The target is a thioesterase from Oceanospirillales.

Target sequence: MNLIFRMLRLLLLRKRLSQIEVLELSHTQIRVWPTDCDFNFHLTNSRYPALLDLARTQYLIQINSLSKFFGGGWKSVLSSQSISFIKEIKPLAKVDITTRVLSWNRKYCYIEHQFLVAGQLHAKALARVAFIKGRRVRAFDKLLIELDEVHVIESPEESAQITAWLQLLESKKV

Starting binder: MKELIERIYEYAREQGSPRAEFIAKAFALVVEEVGVDDPEEALQLFKMYVQQVNRDGEYFSLV

Predicted starting complex, target first:
């Protein structure tokens, strides 16, 4: 199924989604169609980023933030993404794509994804996202304050995984 | 439903863009598939999605 149809379906059916807390795990369930697969009869590697876009959009809906991006002046940009392919995903598989914000700093929000098939891990991803309002990058906690001024959420500590990934990203500037 | 779909196409024509026309066709198919509880809300969602695509030059740009 083409991403635009999945995205429009998500948006039209958004009210059926349960609200989640900011640090809670979001679950995006999709079925792999033959049109998502290549000659190897597996979900082609080029489709994974598009499915992650869908999953992150669902997360943003589930924390009640959609109106901030649609009409509220907020925008997000994927700055970097790492995808590790562990097991192939077959046509017609039912995939649970998980999304969880791990931590953030003044500039970036770090998100972890997993592709689960029948509870087994088939792929992992890390995403580095910048949030923008008024043509300036804003820390994720500024978005969270606009969602709920009363319950301020502090970032969890940056994990060793994210620290190592950032070191890799910094080495590429050379 | 029929009125919503006509208003979607009317808005897309007013934008004068092939992307808006394509989104309108996709949106209409999804609306027919899943239905809508509030046609005016669905229309506003469509308009905002088209405006976002026009701003960014891409079909999806939330993340």
């Amino acid at each position: 199924m083409n991403l635009i149809f999945r995205m429009l379906r998500l948006l039209l059916l958004r009210k059926r989604l349960s609200q989640i807390e900011v640090l809670e795990l979001s679950h995006t369930q999709i079925r792999v169609w033959p049109t998502d697969c290549d000659f190897n009869f597996h979900l082609t590697n080029s489709r994974y980023p598009a499915l992650l876009d869908l999953a992150r959009t669902q997360y943003l809906i589930q924390i009640n933030s959609l109106s901030k991006f649609f009409g509220g002046g907020w925008k997000s940009v994927l700055s970097s993404q790492s995808i590790s392919f562990i097991k192939e995903i077959k046509p017609l598989a039912k995939v649970d794509i998980t999304t969880r914000v791990l931590s953030w700093n003044r500039k970036y929000c770090y998100i972890e994804h997993q592709f689960l098939v029948a509870g087994q891990l088939h792929a992992k991803a890390l995403a580095r996202v910048a949030f923008i309002k008024g043509r300036r990058v804003r820390a994720f906690d500024k978005l969270l304050i606009e969602l709920d001024e009363v319950h301020v959420i502090e970032s969890p500590e940056e994990s060793a995984q994210i620290t190592a990934w950032l070191q890799l990203l910094e080495s590429k500037k050379v | 439903m029929k009125e919503l779909i006509e208003r979607i196409y009317e808005y897309a024509r007013e934008q004068g863009s092939p992307r808006a026309e394509f989104i309108a066709k996709a949106f209409a198919l999804v609306v027919e598939e899943v239905g809508v509880d509030d046609p005016e809300e669905a229309l506003q969602l469509f308009k905002m999605y088209v405006q976002q695509v026009n701003r960014d030059g891409e079909y999806f740009s939330l993340v």

All structures and binding effects described here come from computation, not from experiment.

## Trial 1: Position 22

Phe22His is predicted to leave binding about the same. The binder's Phe22, in helix 2, packs against target Ile4, whereas the more polar histidine makes no steady contact. New packing elsewhere, of Tyr49 on target Met7 and Val63 on target Leu60, may compensate. The starting design remains the parent for the next trial.

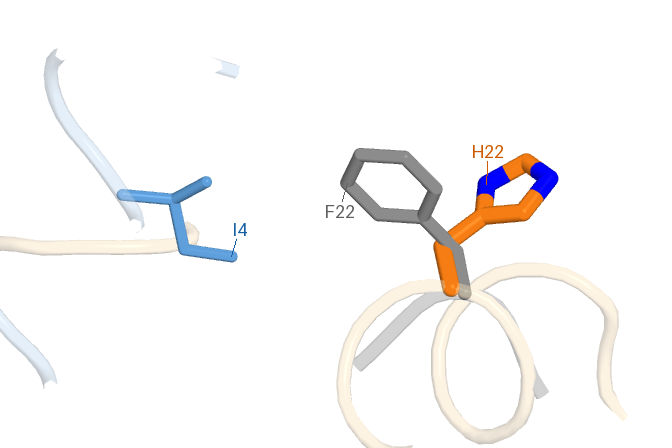
Phe22His beside target Ile4, with the old side chain gray, the new one orange and target residues blue. Only one of the repeated predictions is pictured each time, with dashes for its possible hydrogen bonds; a bond that most other predictions lack is treated as absent in the text.

## Trial 2: Position 34

With Val34Ala, predicted affinity falls sharply. Valine in helix 2 touches both Leu12 and Leu13 of the target, but alanine reaches only Leu13. Binder Ala26, Val31 and Leu62 also lose contacts, so shortening this side chain may unsettle packing well beyond its own site.

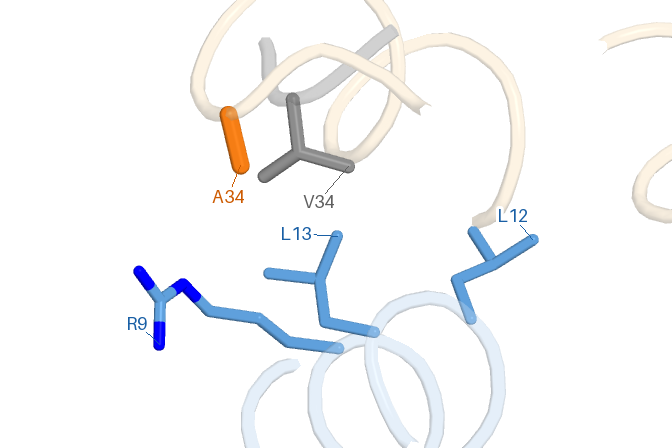
Val34Ala with target Arg9, Leu12 and Leu13.

## Trial 3: Position 33

Glu33Leu is predicted to be very harmful. Glu33, in helix 2, forms a salt bridge with target Arg9, which uncharged leucine cannot do. The variant cannot be placed reliably on the target, suggesting that this charge pair helps position the helix.

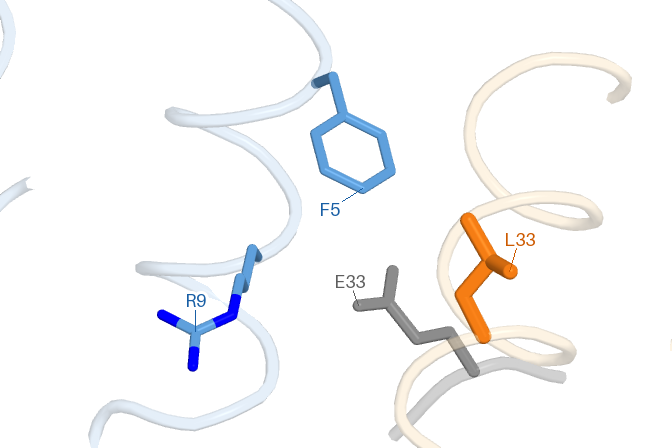
Glu33Leu with target Phe5 and Arg9.

## Trial 4: Positions 22, 49 and 60

Phe22Ile+Tyr49Glu+Phe60His is predicted to impair binding severely, leaving no dependable model of the complex. In the parent, Phe22 meets target Ile4, Tyr49 in helix 3 lies against target Leu8 and Leu11, and Phe60 grazes target Met7 and Asp53. A carboxylate facing two leucines is a plausible culprit, although it is not tested alone.

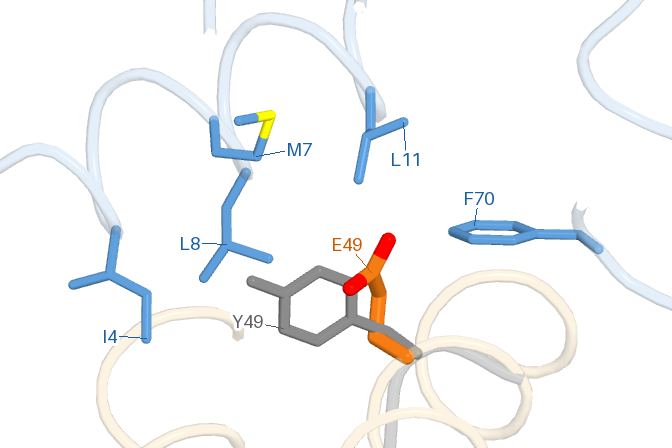
Tyr49Glu, overlaid on the parent's pose, with target Ile4, Met7, Leu8, Leu11 and Phe70.

## Trial 5: Position 27

Phe27Tyr is predicted to boost binding. Both rings pack from helix 2 against target Leu8 and Leu12, so the contacts do not explain what the added hydroxyl contributes. This variant becomes the parent.

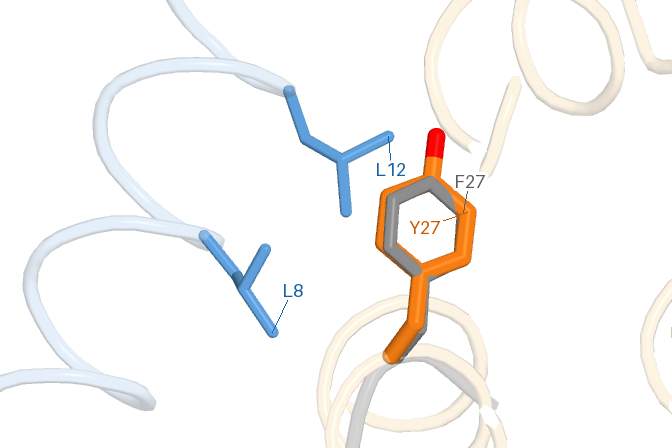
Phe27Tyr with target Leu8 and Leu12.

## Trial 6: Position 62

Leu62Phe is predicted to be harmless but brings no clear gain. In the binder's C-terminal loop, leucine touches target Phe70, while phenylalanine touches Thr57 instead, and binder Phe60 gains target Met7. The exchange appears roughly even, and the parent is kept.

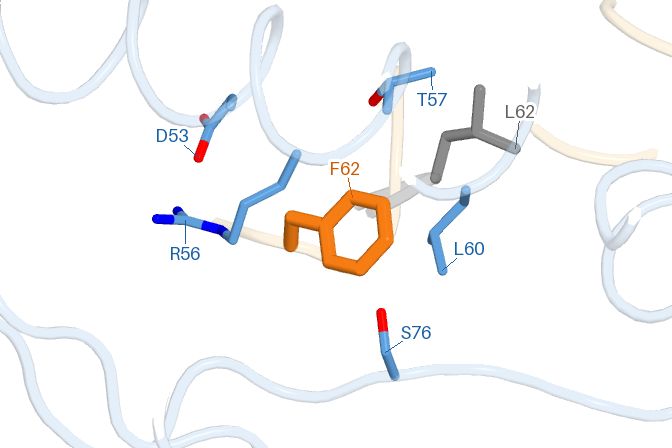
Leu62Phe, with the parent overlaid on the new pose, near target Asp53, Arg56, Thr57, Leu60 and Ser76.

## Trial 7: Positions 61, 62 and 63

With Ser61Leu+Leu62Phe+Val63Gln, the modelled interface improves. Ser61 has no steady partner, but Leu61 packs against target Thr57, Phe69 and Phe70 and makes a backbone hydrogen bond to Ser76. Phe62 now lies against target Asp53, Arg56, Leu60, Ser76 and Val129, its backbone hydrogen bonding to Asp53. Gln63 gives up valine's contact with Thr57 and only skims the target strand from Lys75 to Leu78.

Since Leu62Phe alone makes little difference, the gain probably involves its neighbors, perhaps by seating two hydrophobic side chains side by side. All three substitutions join Tyr27 in the new parent.

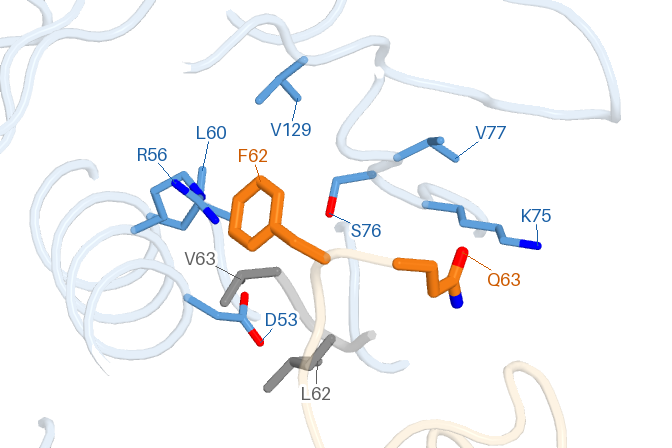
Leu62Phe and Val63Gln, with the previous parent overlaid on the new pose, near target Asp53, Arg56, Leu60, Ser76 and Val129.

## Trial 8: Positions 22, 26 and 27

Phe22Glu+Ala26Ser+Tyr27Phe is predicted to diminish binding. Phe22 covers target Met1 and Ile4, and Ala26 rests on target Phe5, but their polar replacements only brush this greasy surface. Phe27 still meets Leu8 and Leu12, yet undoes the gain of trial 5. Any of the three could contribute.

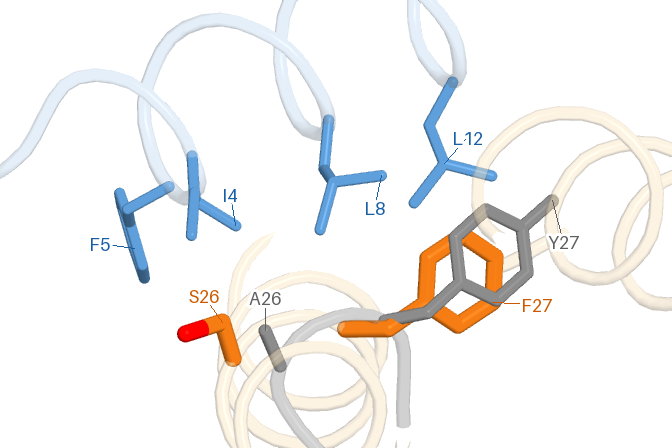
Tyr27Phe and Ala26Ser with target Ile4, Phe5, Leu8 and Leu12.

## Trial 9: Positions 26, 56 and 59

Predicted affinity falls with Ala26Ser+Asp56Asn+Tyr59Pro. Ser26 again loosens the contact with target Phe5, and neutral Asn56 loses the salt bridge from helix 3 to target Lys75. Pro59 keeps tyrosine's contact with target Ile4, though it may constrain the loop. These effects cannot be separated.

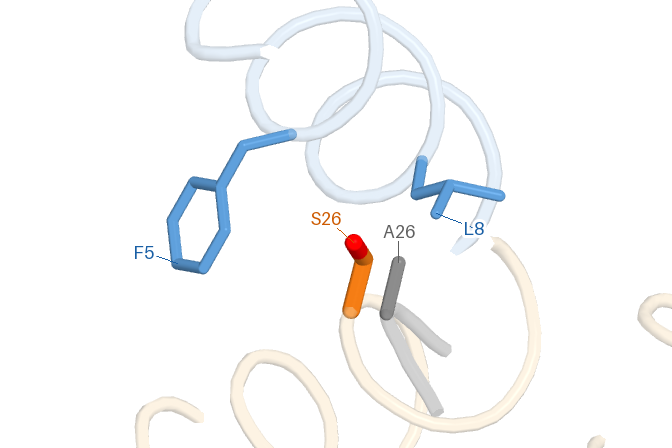
Ala26Ser with target Phe5 and Leu8.

## Trial 10: Positions 33, 45 and 62

Glu33Arg+Leu45Gln+Phe62Asn is predicted to diminish binding drastically, and no trustworthy pose emerges. Arg33 would face the like charge of target Arg9. Polar side chains also replace Leu45, which packs from helix 3 on target Leu11, Leu12 and Arg14, and the well-embedded Phe62. Each change could plausibly do damage.

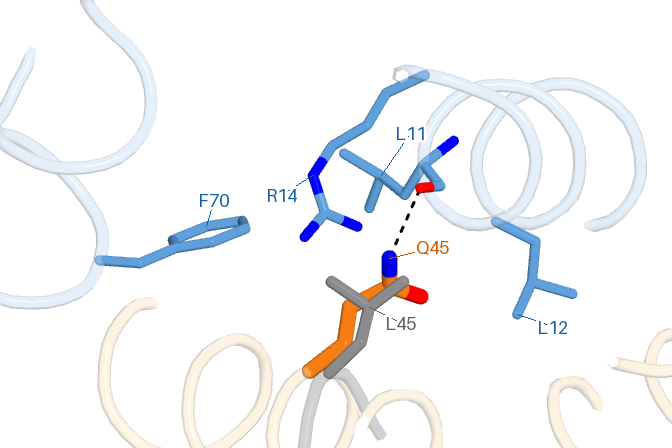
Leu45Gln with target Leu11, Leu12, Arg14 and Phe70.

## Trial 11: Positions 29, 30 and 60

The modelled interface deteriorates with Leu29Val+Val30Glu+Phe60Met. Val29 keeps leucine's contact with target Phe5. Glu30 gains a salt bridge to target Arg9 but loses valine's packing on Leu8 and Leu12, while Met60 retains target Met7 and Asp53 but loses Leu3. The new charge pair apparently does not repay the lost hydrophobic contact.

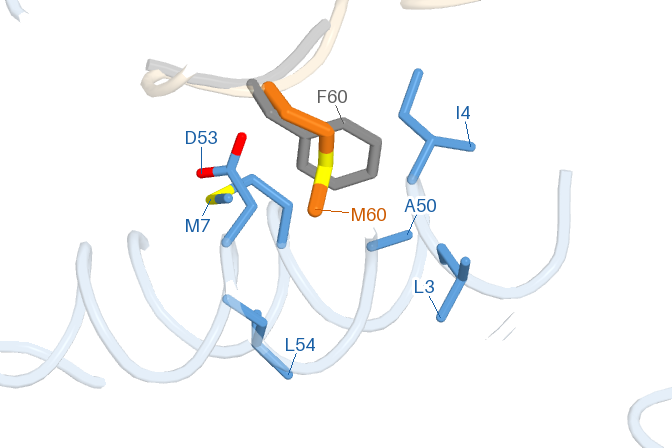
Phe60Met with nearby target residues, including Leu3, Ile4, Met7 and Asp53.

## Trial 12: Positions 26, 30 and 34

Ala26Gln+Val30Tyr+Val34Met is predicted to impair binding greatly, and its placement on the target is uncertain. The parent's three small side chains line one face of helix 2, fitting against target Phe5, Leu8, Arg9, Leu12 and Leu13. Enlarging them together probably holds the helices apart.

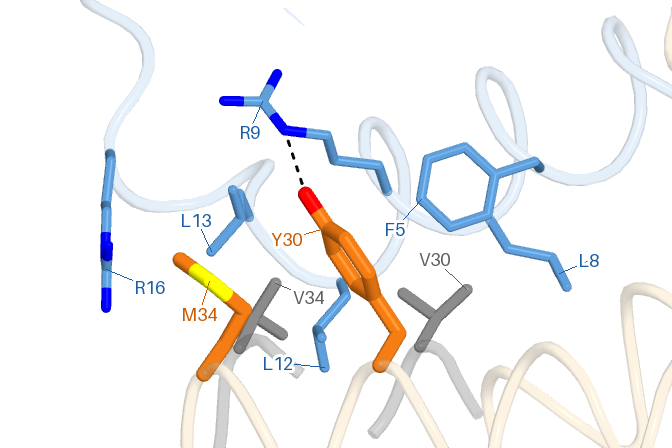
Val30Tyr and Val34Met with target Phe5, Leu8, Arg9, Leu12, Leu13 and Arg16.

## Trial 13: Position 42

Ala42Val makes predicted affinity fall steeply. Alanine in helix 3 hardly reaches target Leu12, whereas valine packs against it, as binder Val34 now does too. These added contacts do not explain the loss. A β-branched side chain may crowd the site or strain the binder's helix.

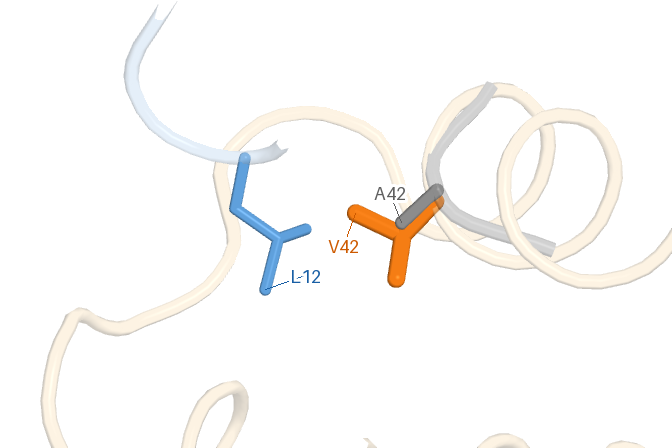
Ala42Val beside target Leu12.

## Trial 14: Position 61

Leu61Pro is predicted to be harmful. Proline keeps target Phe70 and a backbone hydrogen bond with Ser76, but loses Thr57 and Phe69. Binder Phe60 and Phe62 both lose target Asp53 while finding other partners. The short, rigid residue seems both to fill less space and to reshape the loop.

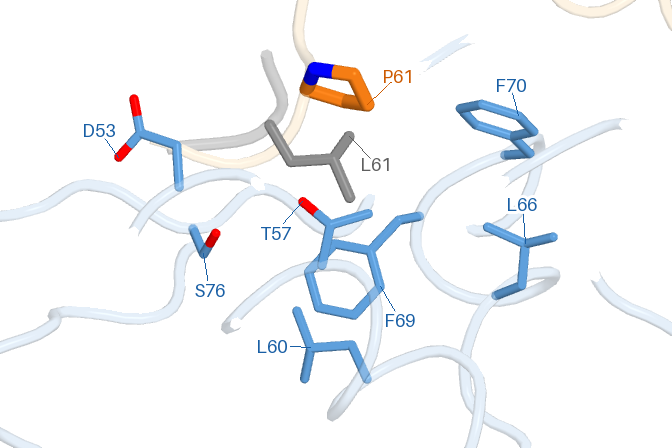
Leu61Pro with target Asp53, Thr57, Phe69, Phe70 and Ser76 among the surrounding residues.

## Trial 15: Positions 55, 61 and 63

Arg55Glu+Leu61Phe+Gln63Asn is predicted to impair binding. Arg55, in helix 3, hydrogen bonds to the backbone of target Trp74, a contact glutamate loses. Phe61 trades target Phe69 for Leu66, and Asn63, like glutamine, touches only lightly. Binder Phe62 also loses its hydrogen bond to target Asp53. No single cause is isolated.

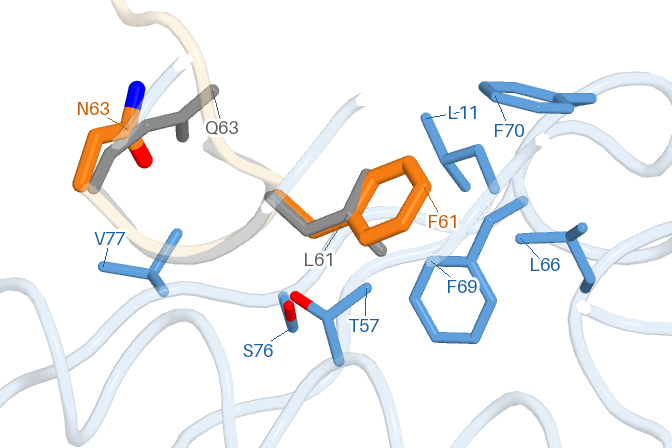
Leu61Phe and Gln63Asn with target Leu11, Thr57, Leu66, Phe69, Phe70, Ser76 and Val77.

## Trial 16: Position 60

Under Phe60Arg, the modelled interface deteriorates. Phenylalanine packs on target Leu3, Met7 and Asp53, but arginine merely grazes Asp53, forming no salt bridge despite its opposite charge. The backbone hydrogen bonds from binder Leu61 and Phe62 disappear too, suggesting that the ring helps seat the whole loop.

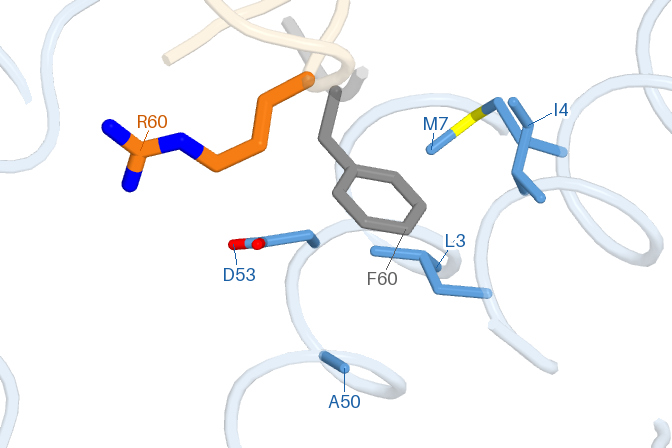
Phe60Arg with target Leu3, Ile4, Met7, Ala50 and Asp53.

## The resulting design

The best design is that of trial 7, carrying Phe27Tyr+Ser61Leu+Leu62Phe+Val63Gln. It is predicted to bind better than the starting design, and its interface is modelled with confidence.

Final binder: MKELIERIYEYAREQGSPRAEFIAKAYALVVEEVGVDDPEEALQLFKMYVQQVNRDGEYFLFQ

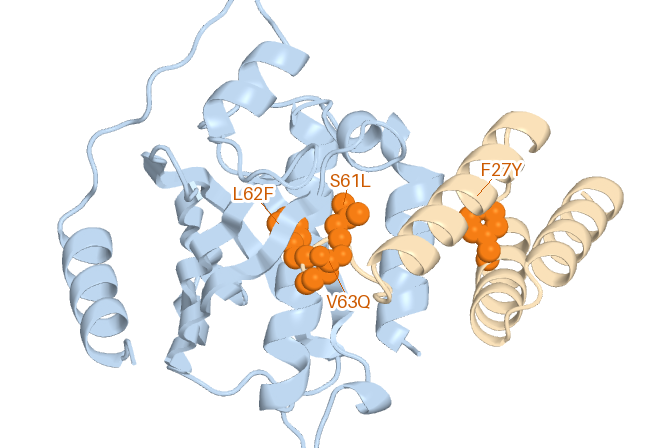
The final complex, with the target pale blue, the binder pale orange and the substituted side chains as orange spheres.

## What the target favors

Against the target's N-terminal helix, the predictions favor close hydrophobic packing: compact Ala26, Val30 and Val34, tyrosine over phenylalanine at 27, and Leu45 and Tyr49 from helix 3. Position 22 appears more tolerant. Around this core, they favor keeping Glu33 opposite target Arg9. Binder Asp56 and Arg55 also pair with target Lys75 and the Trp74 backbone, though neither is tested alone.

In the C-terminal loop, the predictions favor Phe60, Leu61 and Phe62 together, with backbone hydrogen bonds to target Ser76 and Asp53. They argue against shrinking Val34, enlarging Ala42, crowding the face of helix 2, putting proline at 61, or placing charges on hydrophobic patches, even where an opposite charge lies nearby.